# Substitutions in a minibinder for a NUDIX hydrolase

The target is a NUDIX hydrolase from unclassified Halobacteriales.

Target sequence: MDHDTTTTWSVQGDAVVDGNTSASPQNESLVIRQGAKALVRDDDEVLLVTERRDDGSTFCTLPGGGVEAGESRQECLQREYREELNCRVDVGPPVGTCLYHHQTLPNTATVYTVFEATPAGRPRPNPRENVVACHWQDPNAPPAETLEPFQRVLANISE

Starting binder: SYEEALEKAAEYADEGFSEAEENGSPYAKSQKDLRDMLYEMIYYYKRGDYEKMKEVLEDYLSRN

The two are predicted to dock like this:
Amino acid sequence: MDHDTTTTWSVQGDAVVDGNTSASPQNESLVIRQGAKALVRDDDEVLLVTERRDDGSTFCTLPGGGVEAGESRQECLQREYREELNCRVDVGPPVGTCLYHHQTLPNTATVYTVFEATPAGRPRPNPRENVVACHWQDPNAPPAETLEPFQRVLANISE
Amino acid sequence: SYEEALEKAAEYADEGFSEAEENGSPYAKSQKDLRDMLYEMIYYYKRGDYEKMKEVLEDYLSRN
């Protein structure tokens, strides 16, 4: 099957659902969030995480998540990294951005800033946060289940 | 607010574009395209044209 989330929903699903002419971005309308992701390097490899969805399927992405009220992107990344990998991280400069449209959230897209990041120790996946593994990967050949916008970000920053 | 979230997203994309442009990155155009798309969404949001706002995002996603 094709890509699971990022390119096809909007054309087909919106045409059907768009019978709703609400004037505001509500439950079935577009939700925009900010997020932060960590680029952690080891030689020529980058750290990816495998996360599990509620239906038991998995996907790969960079460590990180959505910015919560009252925190900066850097604070978000420090919190998310600690939650997901049980490790502190020093947040460096931004190196890219991307947009990811979530199929598992009600019509939500997140603009992620990718920061270089330096961990203070060895990452340990936290299954309570649905992080089931972390692994070093060649950014030019990430696992196929890596979310497509992050595949592009990894290719861009490797070259 | 929703408008503030959109404006922050555009601001962050602009930071990525400015850094990429300053460094001569071949990916500066993709960063600019994301920023410009977000500004266009903001334009239609402020006019209350949510259908067009959604079309802007969908068009961007189809190309990227």

All structures and binding outcomes here come from computed models of the complex, not from measurements.

## Step 1: Position 9

Is the binder predicted to bind better with leucine in place of Ala9? No, worse. Ala9, in the binder's first helix, rests against the target's Val111. Leucine yields no reliable model of the complex, perhaps because the space suits only a small side chain. The starting design remains the template, the best design so far and the basis for the next step.

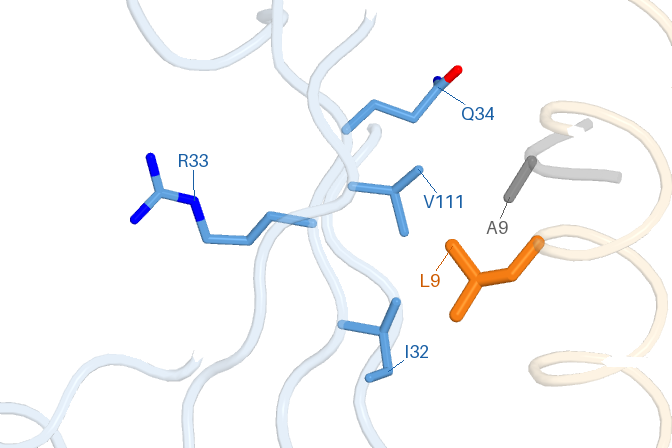
Leucine (orange) in place of Ala9 (gray), with target residues Ile32, Gln34 and Val111 (blue). These views use one predicted model apiece and draw its polar contacts as dashes; the text goes by what most predictions agree on, which may be fewer bonds.

## Step 2: Position 8

Would proline in place of Lys8 weaken predicted binding? Yes, it would. Lys8, in the first helix, lies against the target's Gln34. With proline, the binder finds no convincing placement. Proline lacks the backbone hydrogen that helices rely on, so it probably disturbs this one. The template stays.

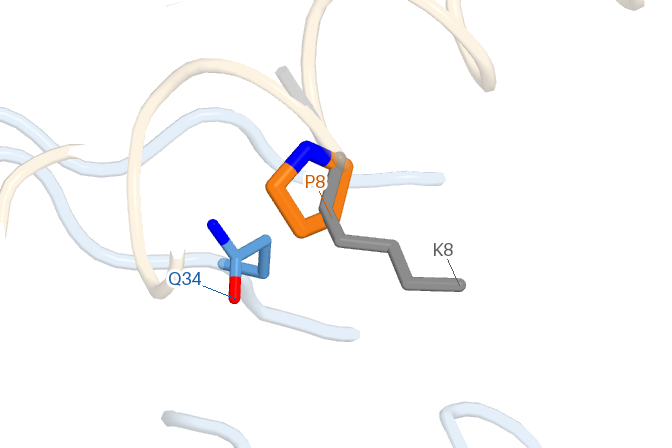
Proline in place of Lys8, overlaid on the earlier pose, beside target Gln34.

## Step 3: Position 31

Is lysine in place of Gln31 harmful or helpful to the modelled complex? Harmful. From the second helix, Gln31 hydrogen-bonds to the target's Thr97, including its backbone. Lysine leaves the pose uncertain, possibly because its charged tip can only donate hydrogen bonds, whereas glutamine's amide also accepts them. The substitution is dropped.

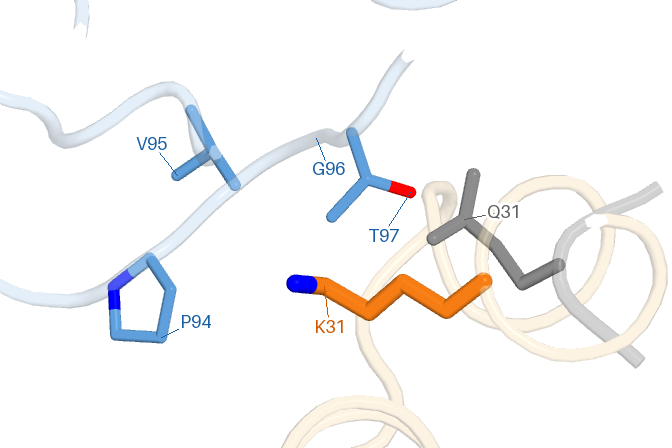
Lysine in place of Gln31, with target Val95, Gly96 and Thr97.

## Step 4: Position 12

Does predicted binding improve with arginine in place of Tyr12? No, it worsens. This first-helix tyrosine leans on the target's Gln34 and Arg73. Arginine gives no dependable pose, and repulsion from the positive Arg73 is a plausible cause. Tyr12 stays.

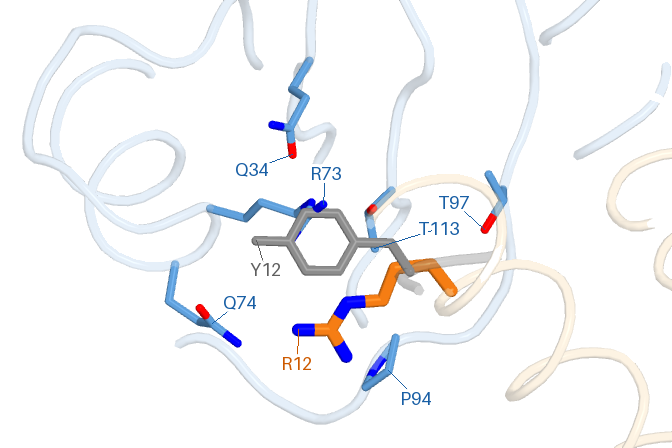
Arginine in place of Tyr12, with target Gln34, Arg73 and Thr97.

## Step 5: Position 5

Might valine in place of Ala5 make a weaker binder? It is predicted to be stronger, in fact. Ala5, in the first helix, only grazes the target's Ile32 and Gln34. Valine sits against Ile32, probably filling spare room, and its backbone hydrogen-bonds to Gln34. The binder shifts, bringing its Tyr45 and Met53 onto the target's Val11. This becomes the template.

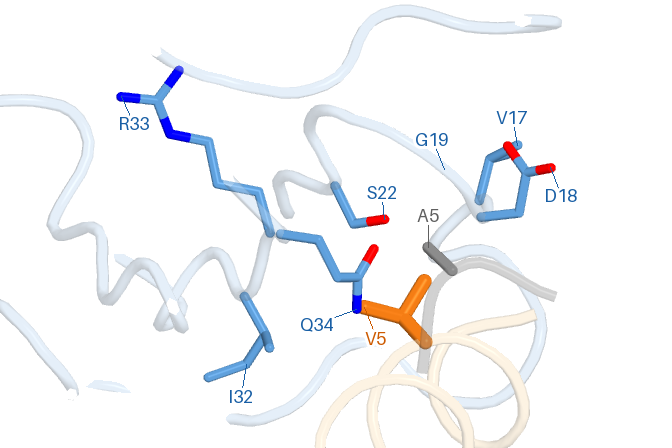
Valine in place of Ala5, with target Ile32, Arg33 and Gln34.

## Step 6: Positions 5 and 57

Do glutamine in place of Val5 and tyrosine in place of Leu57 harm or help? They help, the prediction says. Gln5 trades the target's Ile32 for Val11, keeps the backbone bond to Gln34 and adds another hydrogen bond to it. In the third helix, Tyr57 gives up the target's Trp9, retains Leu30 and Leu99, and meets His101 with a hydrogen bond.

Both side chains can pair packing with polar bonding, but the pose also moves, and neither can be credited alone. Both enter the template.

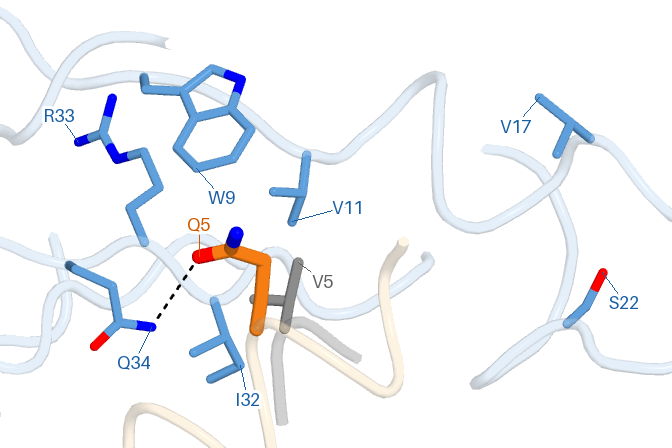
Glutamine in place of Val5, with target Val11, Ile32 and Gln34.

## Step 7: Positions 19 and 57

Is binding expected to improve with aspartate in place of Glu19 and tryptophan in place of Tyr57? No, it declines. Glu19, in the first helix, brushes the target's Pro94; the shorter aspartate makes no lasting contact. Trp57 reaches further, to the target's Ile32 and Ala109, but loses the hydrogen bond to His101, and the binder shifts. Either substitution could be responsible, and neither is kept.

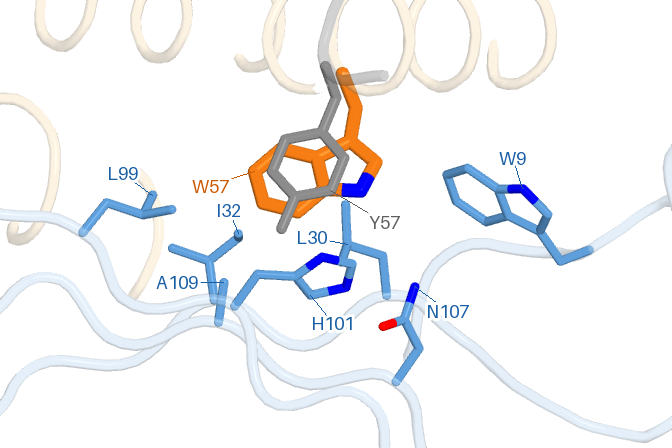
Tryptophan in place of Tyr57, with target Leu30, Ile32, Leu99, His101 and Ala109.

## Step 8: Positions 12 and 19

Would arginine in place of Tyr12, with glutamine in place of Glu19, weaken the binder? Yes, in the prediction. Arg12 leaves the target's Gln34 and brings its positive charge close to Arg73, which loses its salt bridge with the binder's Glu15. Gln19 only skims the target's Pro94 and Val95. Repulsion would fit step 4, though this step cannot separate the substitutions. The template stands.

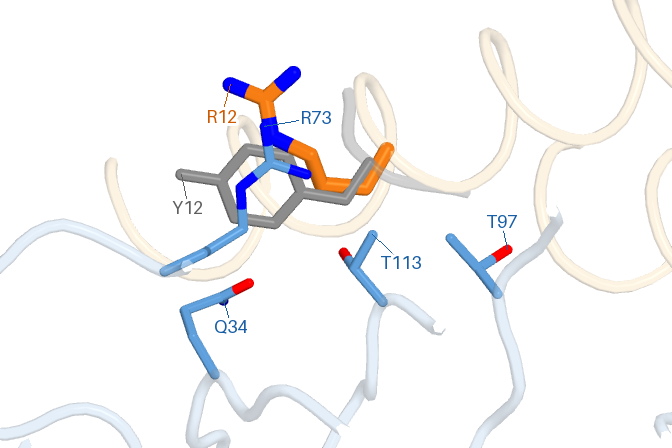
Arginine in place of Tyr12, with target Gln34, Arg73 and Thr113.

## Step 9: Position 19

Is isoleucine in place of Glu19 harmful or helpful? It is predicted to help. Where glutamate hardly reaches the target's Pro94, isoleucine settles against both Pro94 and Val95, and the binder's Glu15 also meets Pro94. This nonpolar patch appears to prefer a hydrophobic partner. Ile19 joins the template.

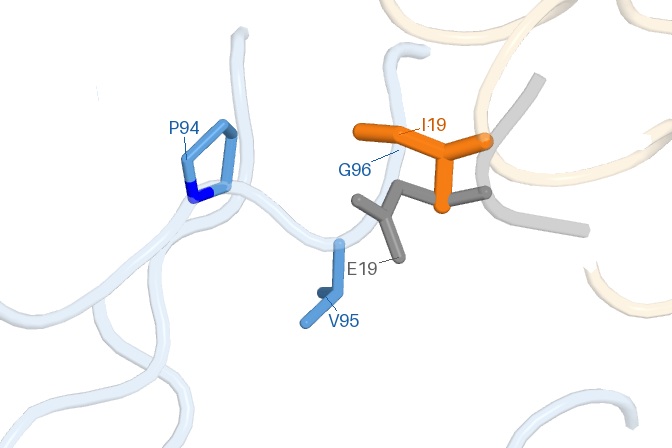
Isoleucine in place of Glu19, with target Pro94, Val95 and Gly96.

## Step 10: Position 64

Does the binder do better with histidine in place of Asn64? No, predicted binding is about the same. In the template, this terminal loop residue has little contact with the target's Arg152. Histidine hydrogen-bonds to it through the backbone, which needs no particular side chain and may add little at a flexible end. Asn64 stays.

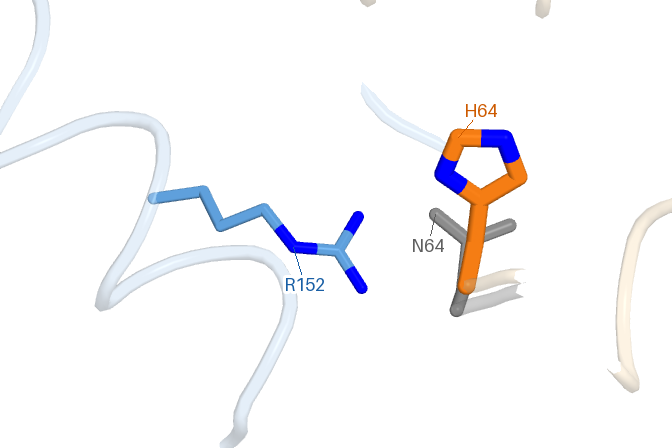
Histidine in place of Asn64 near target Arg152, with the old binder overlaid on the new pose.

## Step 11: Positions 6 and 12

Might methionine in place of Leu6 and histidine in place of Tyr12 weaken binding? The model finds the pair equivalent to the template. In the first helix, Met6 covers the target's Ile32 as leucine does. His12 preserves the contacts with Gln34 and Arg73 and adds a hydrogen bond to the latter. Retaining a hydrophobic side chain and a ring may explain the tolerance. Neither is carried forward.

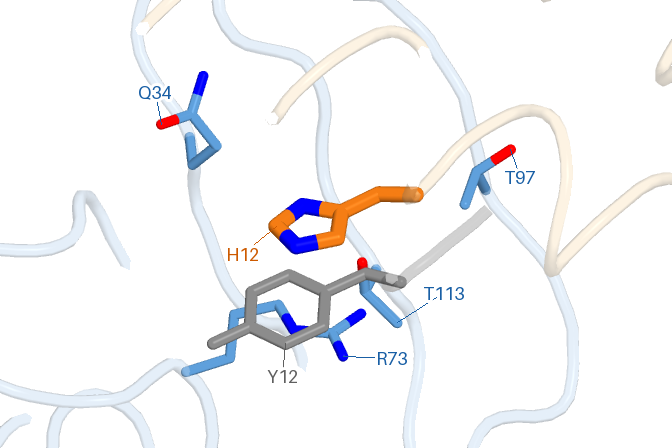
Histidine in place of Tyr12, with target Gln34 and Arg73.

## Step 12: Position 54

Does arginine in place of Lys54 harm or help the predicted complex? Neither; it is roughly neutral. Lys54, in the third helix, has no persistent contact, and arginine merely brushes the target's Glu28. The opposite charges form no salt bridge, and the template is unchanged.

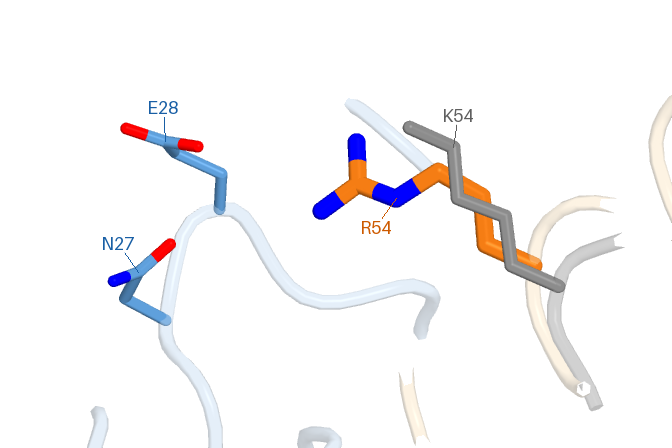
Arginine in place of Lys54, with target Asn27 and Glu28.

## Step 13: Position 61

Is predicted binding better with isoleucine in place of Leu61? No, about the same. Leu61, in the third helix, rests on the target's His101, while isoleucine only lightly touches Leu99 and His101. Close packing here seems dispensable. The template keeps leucine.

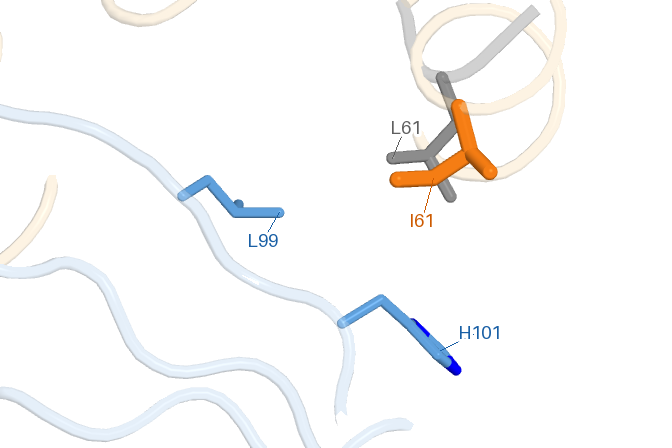
Isoleucine in place of Leu61, with target Leu99 and His101.

## Step 14: Positions 6 and 61

Would serine in place of Leu6 and threonine in place of Leu61 make a weaker binder? Yes, as modelled. Ser6 scarcely reaches the target's Ile32, and Thr61 leaves His101 and just grazes Leu99. The pose shifts, and the binder's Tyr2 loses its hold on the target's Leu30. Reduced hydrophobic cover is a likely cost, though it cannot be assigned to one position. Both are discarded.

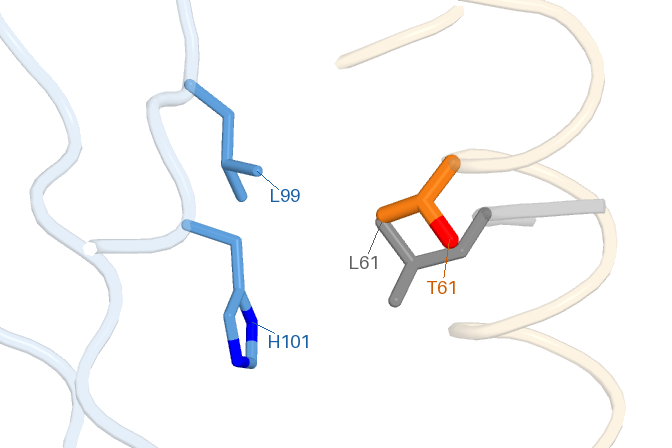
Threonine in place of Leu61, with target Leu99 and His101.

## Step 15: Positions 27 and 61

Are serine in place of Tyr27 and isoleucine in place of Leu61 harmful or helpful? Helpful, by prediction. Tyr27, in the second helix, lies on the target's Ala155 and Asn156; serine keeps only Asn156. Ile61 again sits loosely by Leu99 and His101. The binder shifts, and its Met53 reaches the target's Trp9.

Since Ile61 alone is neutral in step 13, serine probably drives the gain, although the contacts do not show why. Both pass into the template.

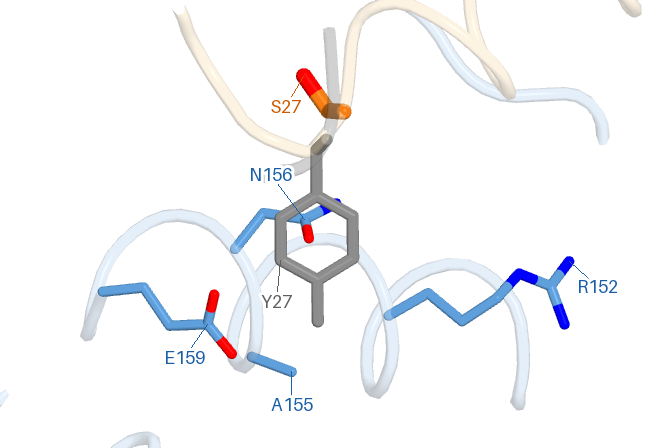
Serine in place of Tyr27, with target Ala155, Asn156 and Glu159.

## Step 16: Positions 19 and 27

Does modelled binding improve with glutamate in place of Ile19 and leucine in place of Ser27? No, it worsens. Leu27 still meets the target's Asn156, but Glu19 loses Val95 and hardly touches Pro94 as the pose moves. Undoing step 9 is a likely cost, while leucine's share is unknown. The template holds.

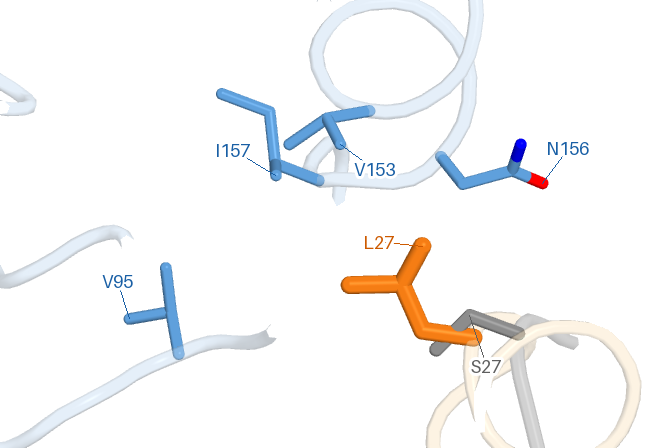
Leucine in place of Ser27, with target Val153, Asn156 and Ile157.

## Step 17: Position 34

Might phenylalanine in place of Leu34 weaken predicted binding? Yes, it does. From the second helix, Leu34 lies along the target's strand at Thr97, Cys98 and Leu99. Phenylalanine retains these and adds Val111, but the binder's Lys8 parts from the target's Gln34. The ring may be too bulky for a close fit, so Leu34 stays.

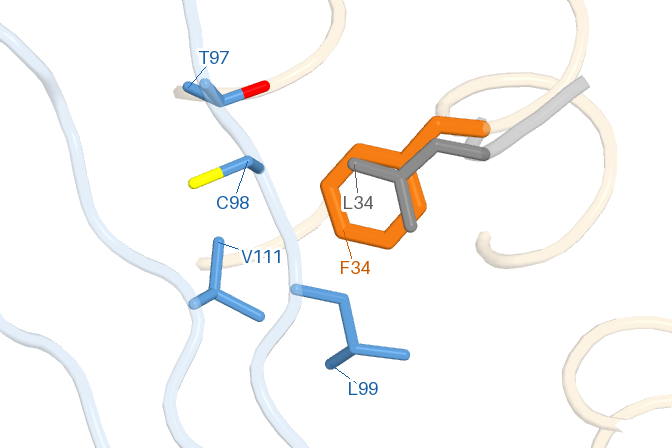
Phenylalanine in place of Leu34, with target Thr97, Cys98, Leu99 and Val111.

## Step 18: Positions 15 and 27

Do valine in place of Glu15 and proline in place of Ser27 harm or help? They do great harm in the prediction. Glu15, in the first helix, forms a salt bridge with the target's Arg73 and rests on Pro94; valine cannot pair with the charge and only skims Pro94. Pro27 loses the target's Asn156. The binder shifts, and its Lys8 and Tyr12 leave the target's Gln34. Either substitution may contribute, and neither is kept.

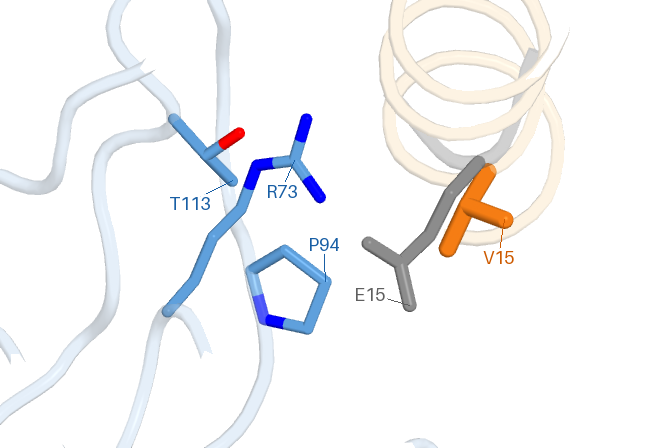
Valine in place of Glu15, with target Arg73, Pro94 and Thr113.

## Step 19: Positions 15 and 19

Is the binder predicted to bind better with serine in place of Glu15 and threonine in place of Ile19? No, far worse. Neither small polar residue holds the target, so the Arg73 salt bridge and the packing on Pro94 and Val95 vanish together. The pose shifts, again loosening the grip on the target's Gln34. Both large setbacks remove Glu15, suggesting that it matters, though it is never changed alone. The template stays.

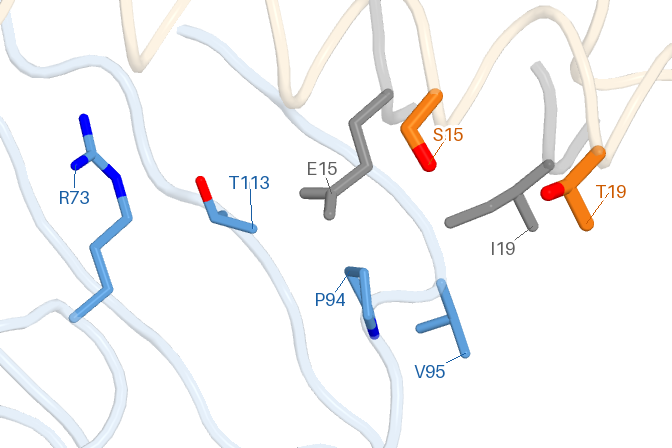
Serine in place of Glu15 and threonine in place of Ile19, with target Arg73, Pro94 and Val95.

## What the predictions favor

The best design is the template from step 15, carrying Gln5, Ile19, Ser27, Tyr57 and Ile61. Its interface is confidently modelled, and its predicted binding is far better than the starting design's.

Final binder: SYEEQLEKAAEYADEGFSIAEENGSPSAKSQKDLRDMLYEMIYYYKRGDYEKMKEVYEDYISRN

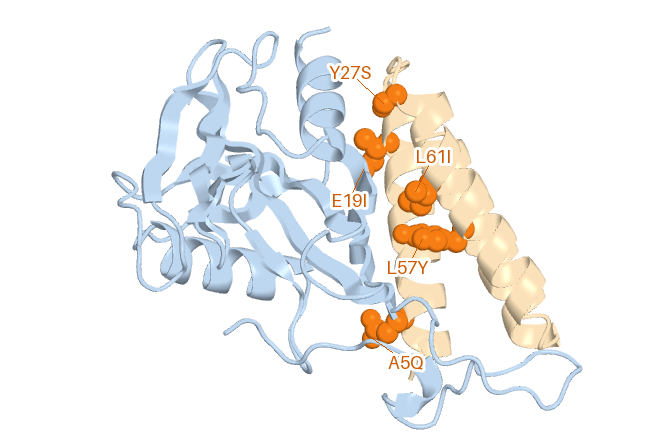
The final complex, with the target pale blue, the binder pale orange and the substituted side chains as orange spheres.

Against the target's strands and adjoining loops, the predictions favor well-fitted hydrophobic side chains: leucine or methionine at binder position 6 for Ile32, alanine at 9 for Val111, isoleucine at 19 for Pro94 and Val95, and leucine at 34 for Thr97 to Leu99.

They also favor specific polar partners: glutamine at 5 for the target's Gln34, glutamine at 31 for Thr97, and tyrosine at 57 for His101. The target's Arg73 appears best served by glutamate at 15, alongside tyrosine or histidine at 12. Serine suits 27, while 54, 61 and 64 tolerate the modest changes tried singly.

The predictions argue against arginine at 12, lysine at 31, proline within the first helix and extra bulk at 9 or 34. Paired substitutions also caution against losing the acid at 15 or putting small polar residues at 6 and 19.